Q: An arginine midway along one target strand pairs backbones with this minibinder, while its side chain meets a leucine, a phenylalanine and an aspartate. The target is a viral protein, annotated as a virion structural protein: MPITIDDRLGSPGHALSFDGALAVTDLSRSFLLGKSYRAYKAFTANTQLRFVATKPFLLTFQSLYCDAGQATAVITAGSTNGGTWTILPTKFPVNGVFLPAPTPTVVVEEGGTITGGTERERLRAASGAGVGIVNTVVSPRLLPAGTYSIGLTVTGTTAAIYTLEYTELETVPR

The 64-residue starting binder is: GEIHYYDLRTEDDTWPAFVFKAGDLWIAEAQNENDGRNLAVSFPNLKSVEEAIQEFVKELKDFI

Predicted complex (target, then binder):
Amino acid sequence: MPITIDDRLGSPGHALSFDGALAVTDLSRSFLLGKSYRAYKAFTANTQLRFVATKPFLLTFQSLYCDAGQATAVITAGSTNGGTWTILPTKFPVNGVFLPAPTPTVVVEEGGTITGGTERERLRAASGAGVGIVNTVVSPRLLPAGTYSIGLTVTGTTAAIYTLEYTELETVPR
Amino acid sequence: GEIHYYDLRTEDDTWPAFVFKAGDLWIAEAQNENDGRNLAVSFPNLKSVEEAIQEFVKELKDFI
């Protein structure tokens, strides 16, 4: 498949989308209400996460770190999930300074198997002289309720960390 | 470092993208303008932005 490369000559272009503008507004309200959360998984071997949302949510940030070699994180929508899934213990509210954070409705689990689905997000970090790291910078993604799988893989890595931040919405955005 | 911006075009879609150097890494990210699918990759040991965008296009071809 050919891909044409058009250089914007230093112009940032139009990085923010309509969805990005809407997401920023919802993020601010939800952040102040304590509905923004962070989940992370430290891993040394291939593993899988499952993210189960009963309402639409904002995927606001992802980060992937590896100490050596390469690591990959892939979010898949609509996969079939098998095996045994257990609650991921490393999940925190991002904002709880003024009020106790509400109990999250999103369930994040680990350890099962993932089959099929549509790949939506991919991060790959590769180490050179130093560590490998990649963070997402573009606008938050609004995703419908559903089950999402996150495949975490490593090659030649002794320590990797995947971090996910998300915001739970009270209503379906327009 | 300096951020380099591109439009990566397929037959059906455009993937606005950027590439920049951070330490010994070249970092690139693209998001499909129609459906929001996102690819972000870091590459070590590249000599130039030209190498980085070419390596990123290879990753994008596999991702698509």

What do the comparisons rest on?

A: Every structure and every verdict on binding is computed, not measured.

Q: The binder's R37, in strand 4, lies against target R120 and hydrogen-bonds to the backbone of target E119. Is R37Y an upgrade?

A: No, a large predicted downgrade. The candidate has no reliable bound pose. Perhaps a rigid ring cannot follow the target's surface as flexible arginine does.

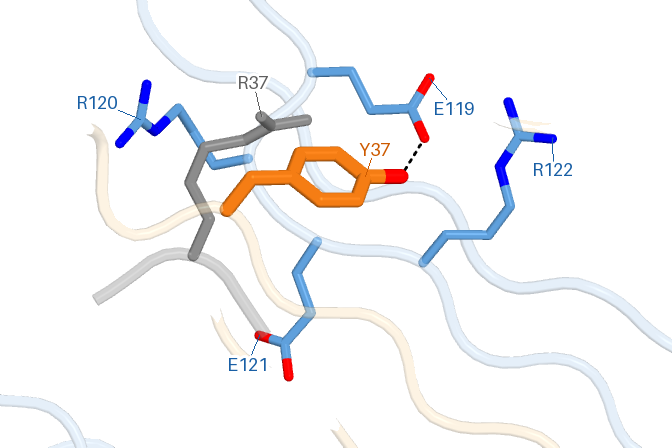
R37Y, with the old side chain gray, the new one orange, and target E119 through R122 blue. Only one of the repeated predictions is pictured each time, with dashes for its possible hydrogen bonds; the discussion ignores those that don't recur across predictions.

Q: Binder L39, on the same strand, rests against target R122. Is the L39D variant a weaker or stronger partner?

A: Much weaker, the predictions suggest, with no convincing placement. Aspartate offers the opposite charge, but this position probably needs to cover the arginine's hydrocarbon stem. Aspartate is also a poor strand former.

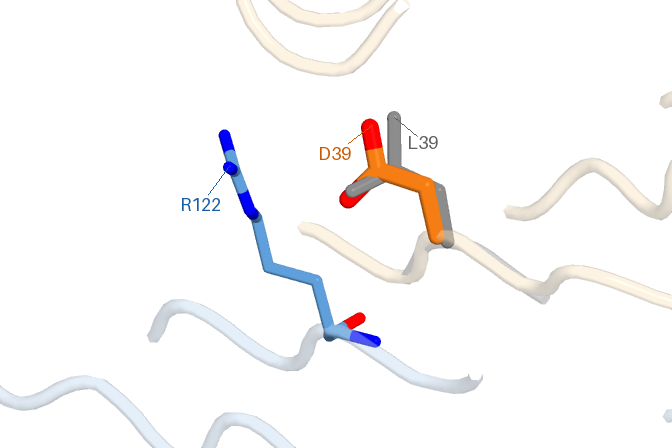
L39D beside target R122.

Q: On the binder's helix, E59 forms a salt bridge with target R124, and F63 lies across target E119 through R122. Is binding worse or better with E59Q+F63K?

A: Far worse in the prediction, and the pose is uncertain. Removing an acid and adding a lysine near arginines could both hurt, but this candidate cannot separate them.

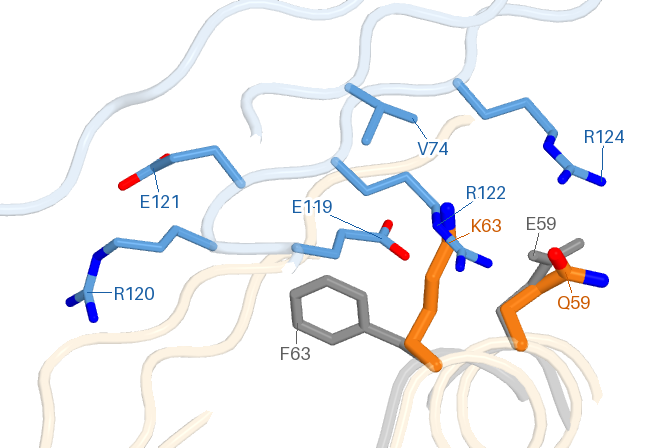
E59Q+F63K laid onto the earlier pose, with target V74, E119 through R122, and R124.

Q: Binder Y6, in strand 1, touches target I5 and D7. Is Y6H an upgrade?

A: No, more of a predicted sidegrade, so Y6 stays. Histidine keeps both contacts and hydrogen-bonds to target D7, which may only compensate for its smaller ring.

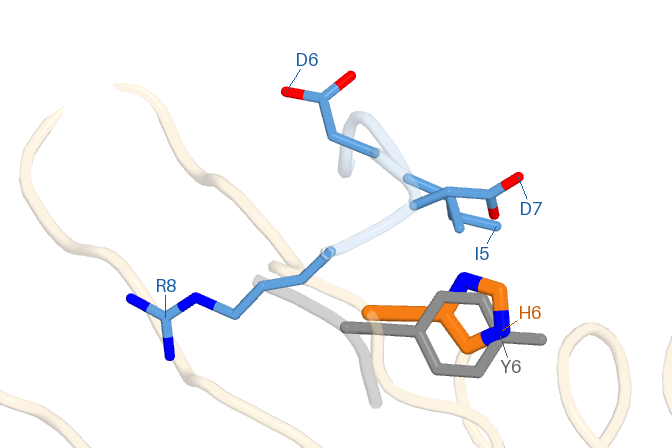
Y6H beside target I5 through R8.

Q: Back at binder R37, which meets target E119 and R120, does R37I make a weaker or stronger partner?

A: A much weaker one, as modelled, with no dependable pose. Since isoleucine suits strands yet fares like tyrosine, arginine's reach and polar tip seem to matter.

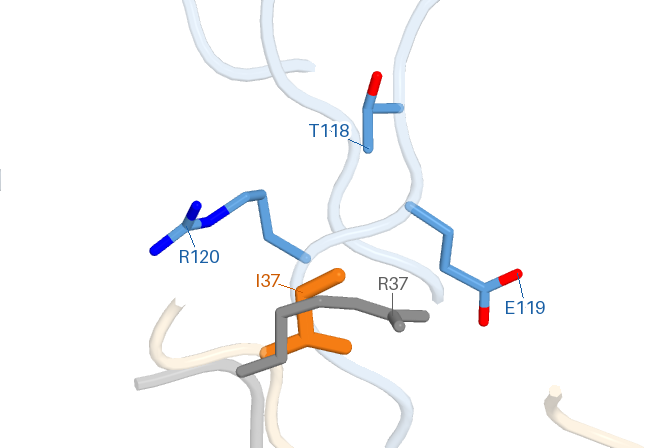
R37I beside target T118, E119 and R120.

Q: P44, in a binder loop, nestles against target A126, S127 and G128. Is binding worse or better with P44H?

A: Predicted binding is worse. Histidine hydrogen-bonds to the target backbone at A126, G128 and V131, while binder D24 loses its bond to target G130. Proline's rigidity may be worth more than the added bonds.

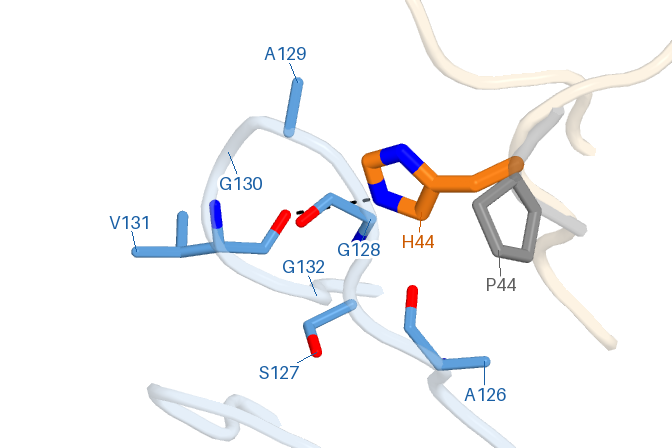
P44H beside target A126 through G132.

Q: Binder I27, in strand 3, only grazes target I133 and V134. Is I27H an upgrade?

A: Yes, a large predicted upgrade, and it becomes the running best. Histidine merely brushes target V134, N135 and V137. Binder S42 gains packing against V134, but other contacts disappear, including its hydrogen bond to target A126. The contacts do not explain so large a gain.

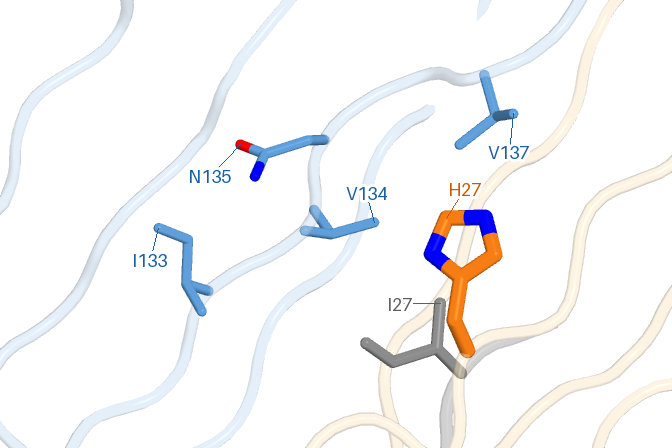
I27H near target I133, V134, N135 and V137.

Q: Binder A40, in strand 4, pairs its backbone with target R122 and R124. Is the A40L variant a weaker or stronger partner?

A: Much weaker, by prediction. The pairing survives and leucine reaches target L123, V134 and T136, but binder E29 loses its packing on T136 and its hydrogen bond to target V137. The extra bulk probably displaces that target loop.

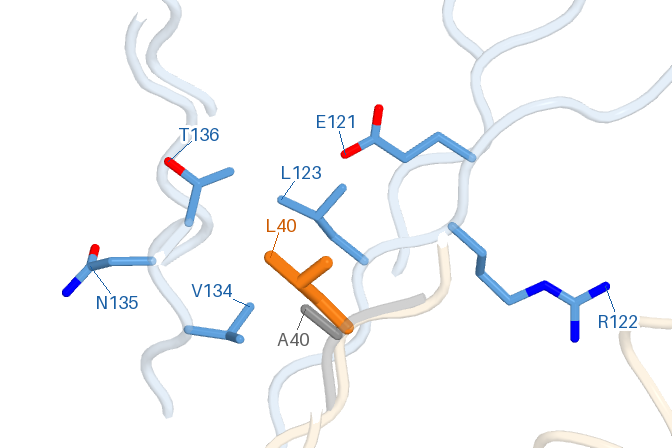
A40L among target E121 through L123 and V134 through T136.

Q: Binder N38 pairs backbones with target R120 and R122, and P44 still meets target A126 through G128. Is binding worse or better with N38F+P44R?

A: Neither; predicted binding is about unchanged, and the pair is not kept. Phenylalanine retains the pairing and contacts target E121, L123, V137 and R141. Arginine touches target V131 and bonds to the backbone of G132. Binder E29 and R37 lose contacts, so gains and losses may cancel.

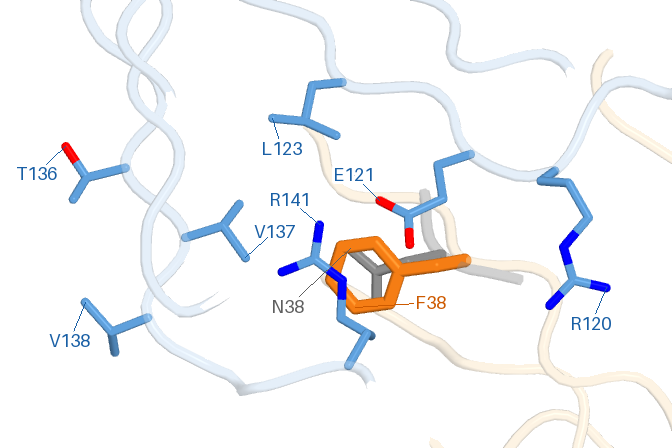
N38F with target R120, E121, L123, T136 through V138, and R141.

Q: In the running best, F63 covers target E119, E121 and R122. Is F63N an upgrade?

A: No, a steep computed downgrade, leaving no trustworthy pose. A small polar amide probably cannot replace the broad ring lying over those side chains.

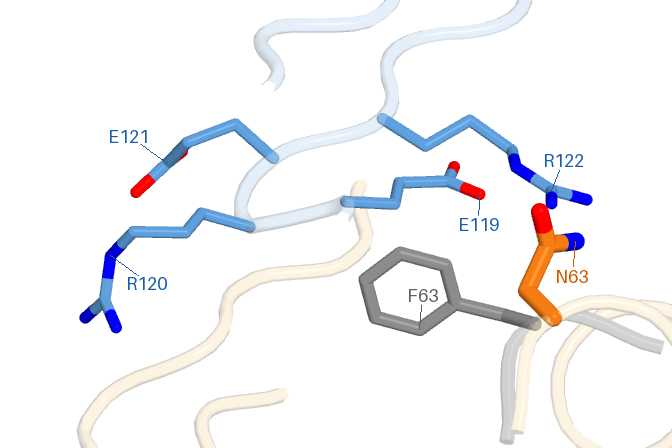
F63N laid onto the earlier pose, beside target E119 through R122.

Q: Binder R9, in strand 1, pairs backbones with target T4 and forms a salt bridge with target D6. Binder F20, in strand 2, touches target V137. Is R9W+F20Y a weaker or stronger partner?

A: Stronger, it appears from the prediction, and both mutations join the running best. Tryptophan keeps the pairing and trades the salt bridge for packing against T4, while tyrosine only skims V137. Binder L25 now meets target I133, and binder Q31 and N38 meet target R141. Added packing may explain the gain, though neither mutation can be credited alone.

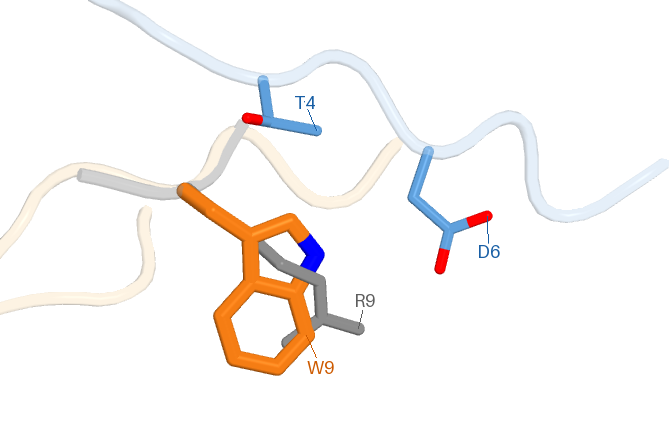
R9W beside target T4 and D6.

Q: Binder F63 now rests on target E119 and R122. Is binding worse or better with F63R?

A: It is expected to be far worse, and no clear pose emerges. Charge repulsion may contribute, but neutral asparagine also fares badly, so losing the hydrophobic ring is the likelier common cause.

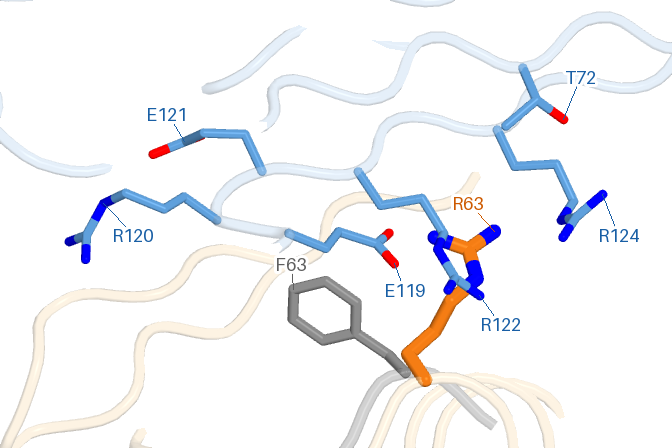
F63R laid onto the earlier pose, with target T72, E119 through R122, and R124.

Q: Binder D7 pairs backbones with target D6, close to its like charge, and forms a salt bridge with target R8. On the helix, binder D62 forms one with target R122. Is D7Y+D62M an upgrade?

A: No, a large downgrade in the prediction. Tyrosine keeps the pairing and packing against R8, while methionine scarcely reaches target R124. The lost salt bridges are the likely cost, in unknown shares.

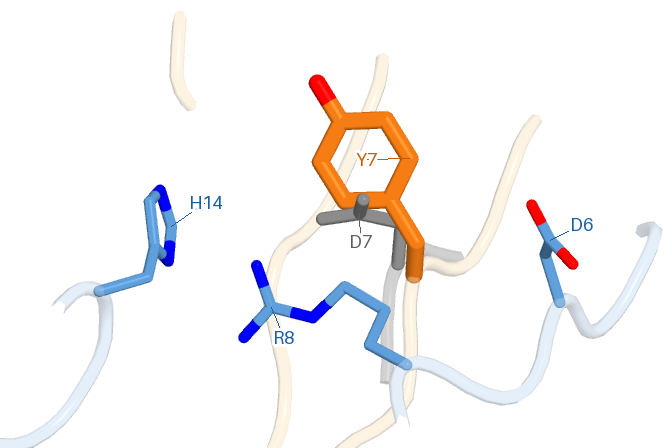
D7Y beside target D6, R8 and H14.

Q: D24, in a binder loop, now makes only glancing contact with target A129. Is the D24F variant a weaker or stronger partner?

A: Weaker, as computed. Phenylalanine finds no lasting contact, and binder L25 and Q31 lose their packing on target I133 and R141, respectively. An exposed ring may unsettle a loop better suited to aspartate.

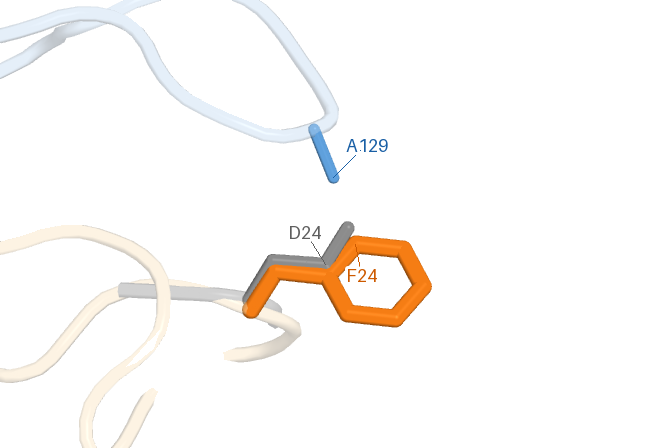
D24F near target A129.

Q: Binder F18, in strand 2, sits against target L16, V137 and V138. Is binding worse or better with F18I?

A: Predicted binding is better, so the running best takes this mutation. Isoleucine keeps only the V138 contact, and binder Q31 exchanges packing on target R141 for a hydrogen bond to the backbone of target S139. A smaller, strand-favoring side chain may let that target loop settle more comfortably.

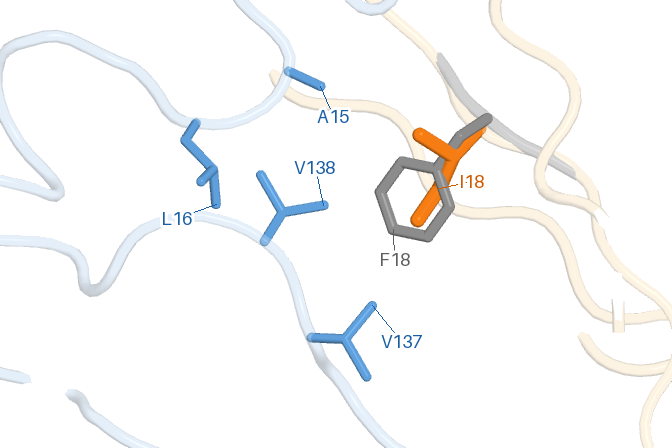
F18I with target A15, L16, V137 and V138.

Q: Binder Y6 still touches target I5 and D7. Binder S42, in strand 4, pairs with target R124, bonds to the backbone of target I133 and touches V134 beside it. Is Y6H+S42N an upgrade?

A: No, a large predicted downgrade. Histidine retains only I5. Asparagine keeps the pairing and presses against target A125, A126, I133 and V134, moving its hydrogen bond from I133 to A126. Binder Y5, I18 and E29 lose contacts. Y6H alone is about neutral in the starting design, so crowding by asparagine is the likelier cause, though no candidate isolates it.

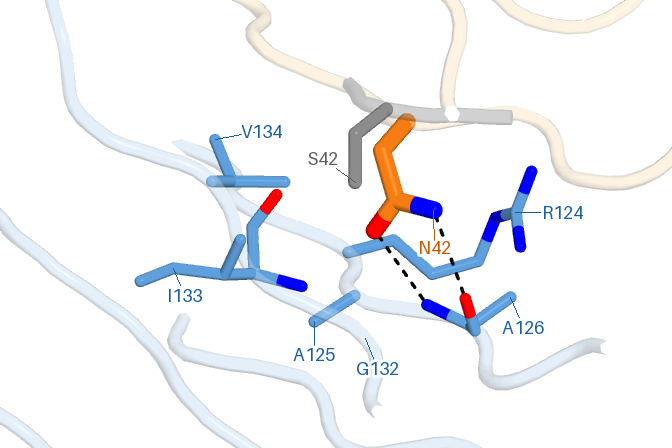
S42N among target R124 through A126 and G132 through V134.

Q: Which design ranks best overall?

A: The one carrying R9W+F18I+F20Y+I27H. It has a confidently modelled interface and is predicted to bind far better than the start: GEIHYYDLWTEDDTWPAIVYKAGDLWHAEAQNENDGRNLAVSFPNLKSVEEAIQEFVKELKDFI

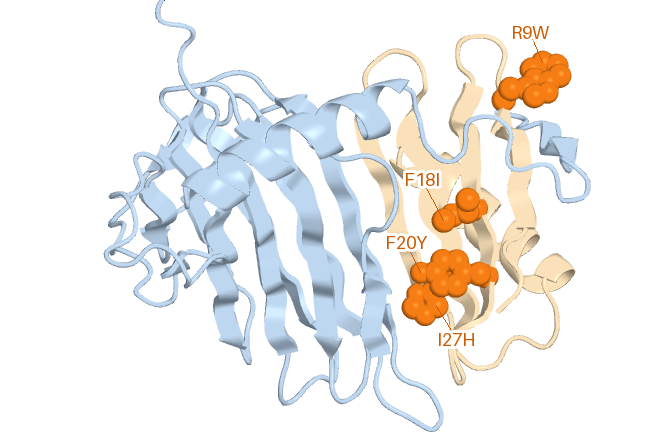
The final complex, with the target pale blue, the binder pale orange, and side chains that differ from the start as orange spheres.

Q: What does this target want from a binder?

A: The predictions favor backbone pairing along two target edges: binder Y5, D7 and W9 against target R8, D6 and T4, and binder N38, A40 and S42 against target R120, R122 and R124. Around the target's arginines, they favor hydrophobic cover from binder L39 and F63, a long polar R37, and probably acids at 7, 59 and 62, although those are changed only in pairs.

Toward the target's I133 through S139 stretch, they prefer binder H27 and I18, with Y20 supported only alongside W9. They disfavor bulk at binder position 40 and probably 42, polar replacements at 39 or 63, phenylalanine at 24 and histidine at 44. Extra contacts alone do not ensure better predicted binding, especially when neighbors lose theirs.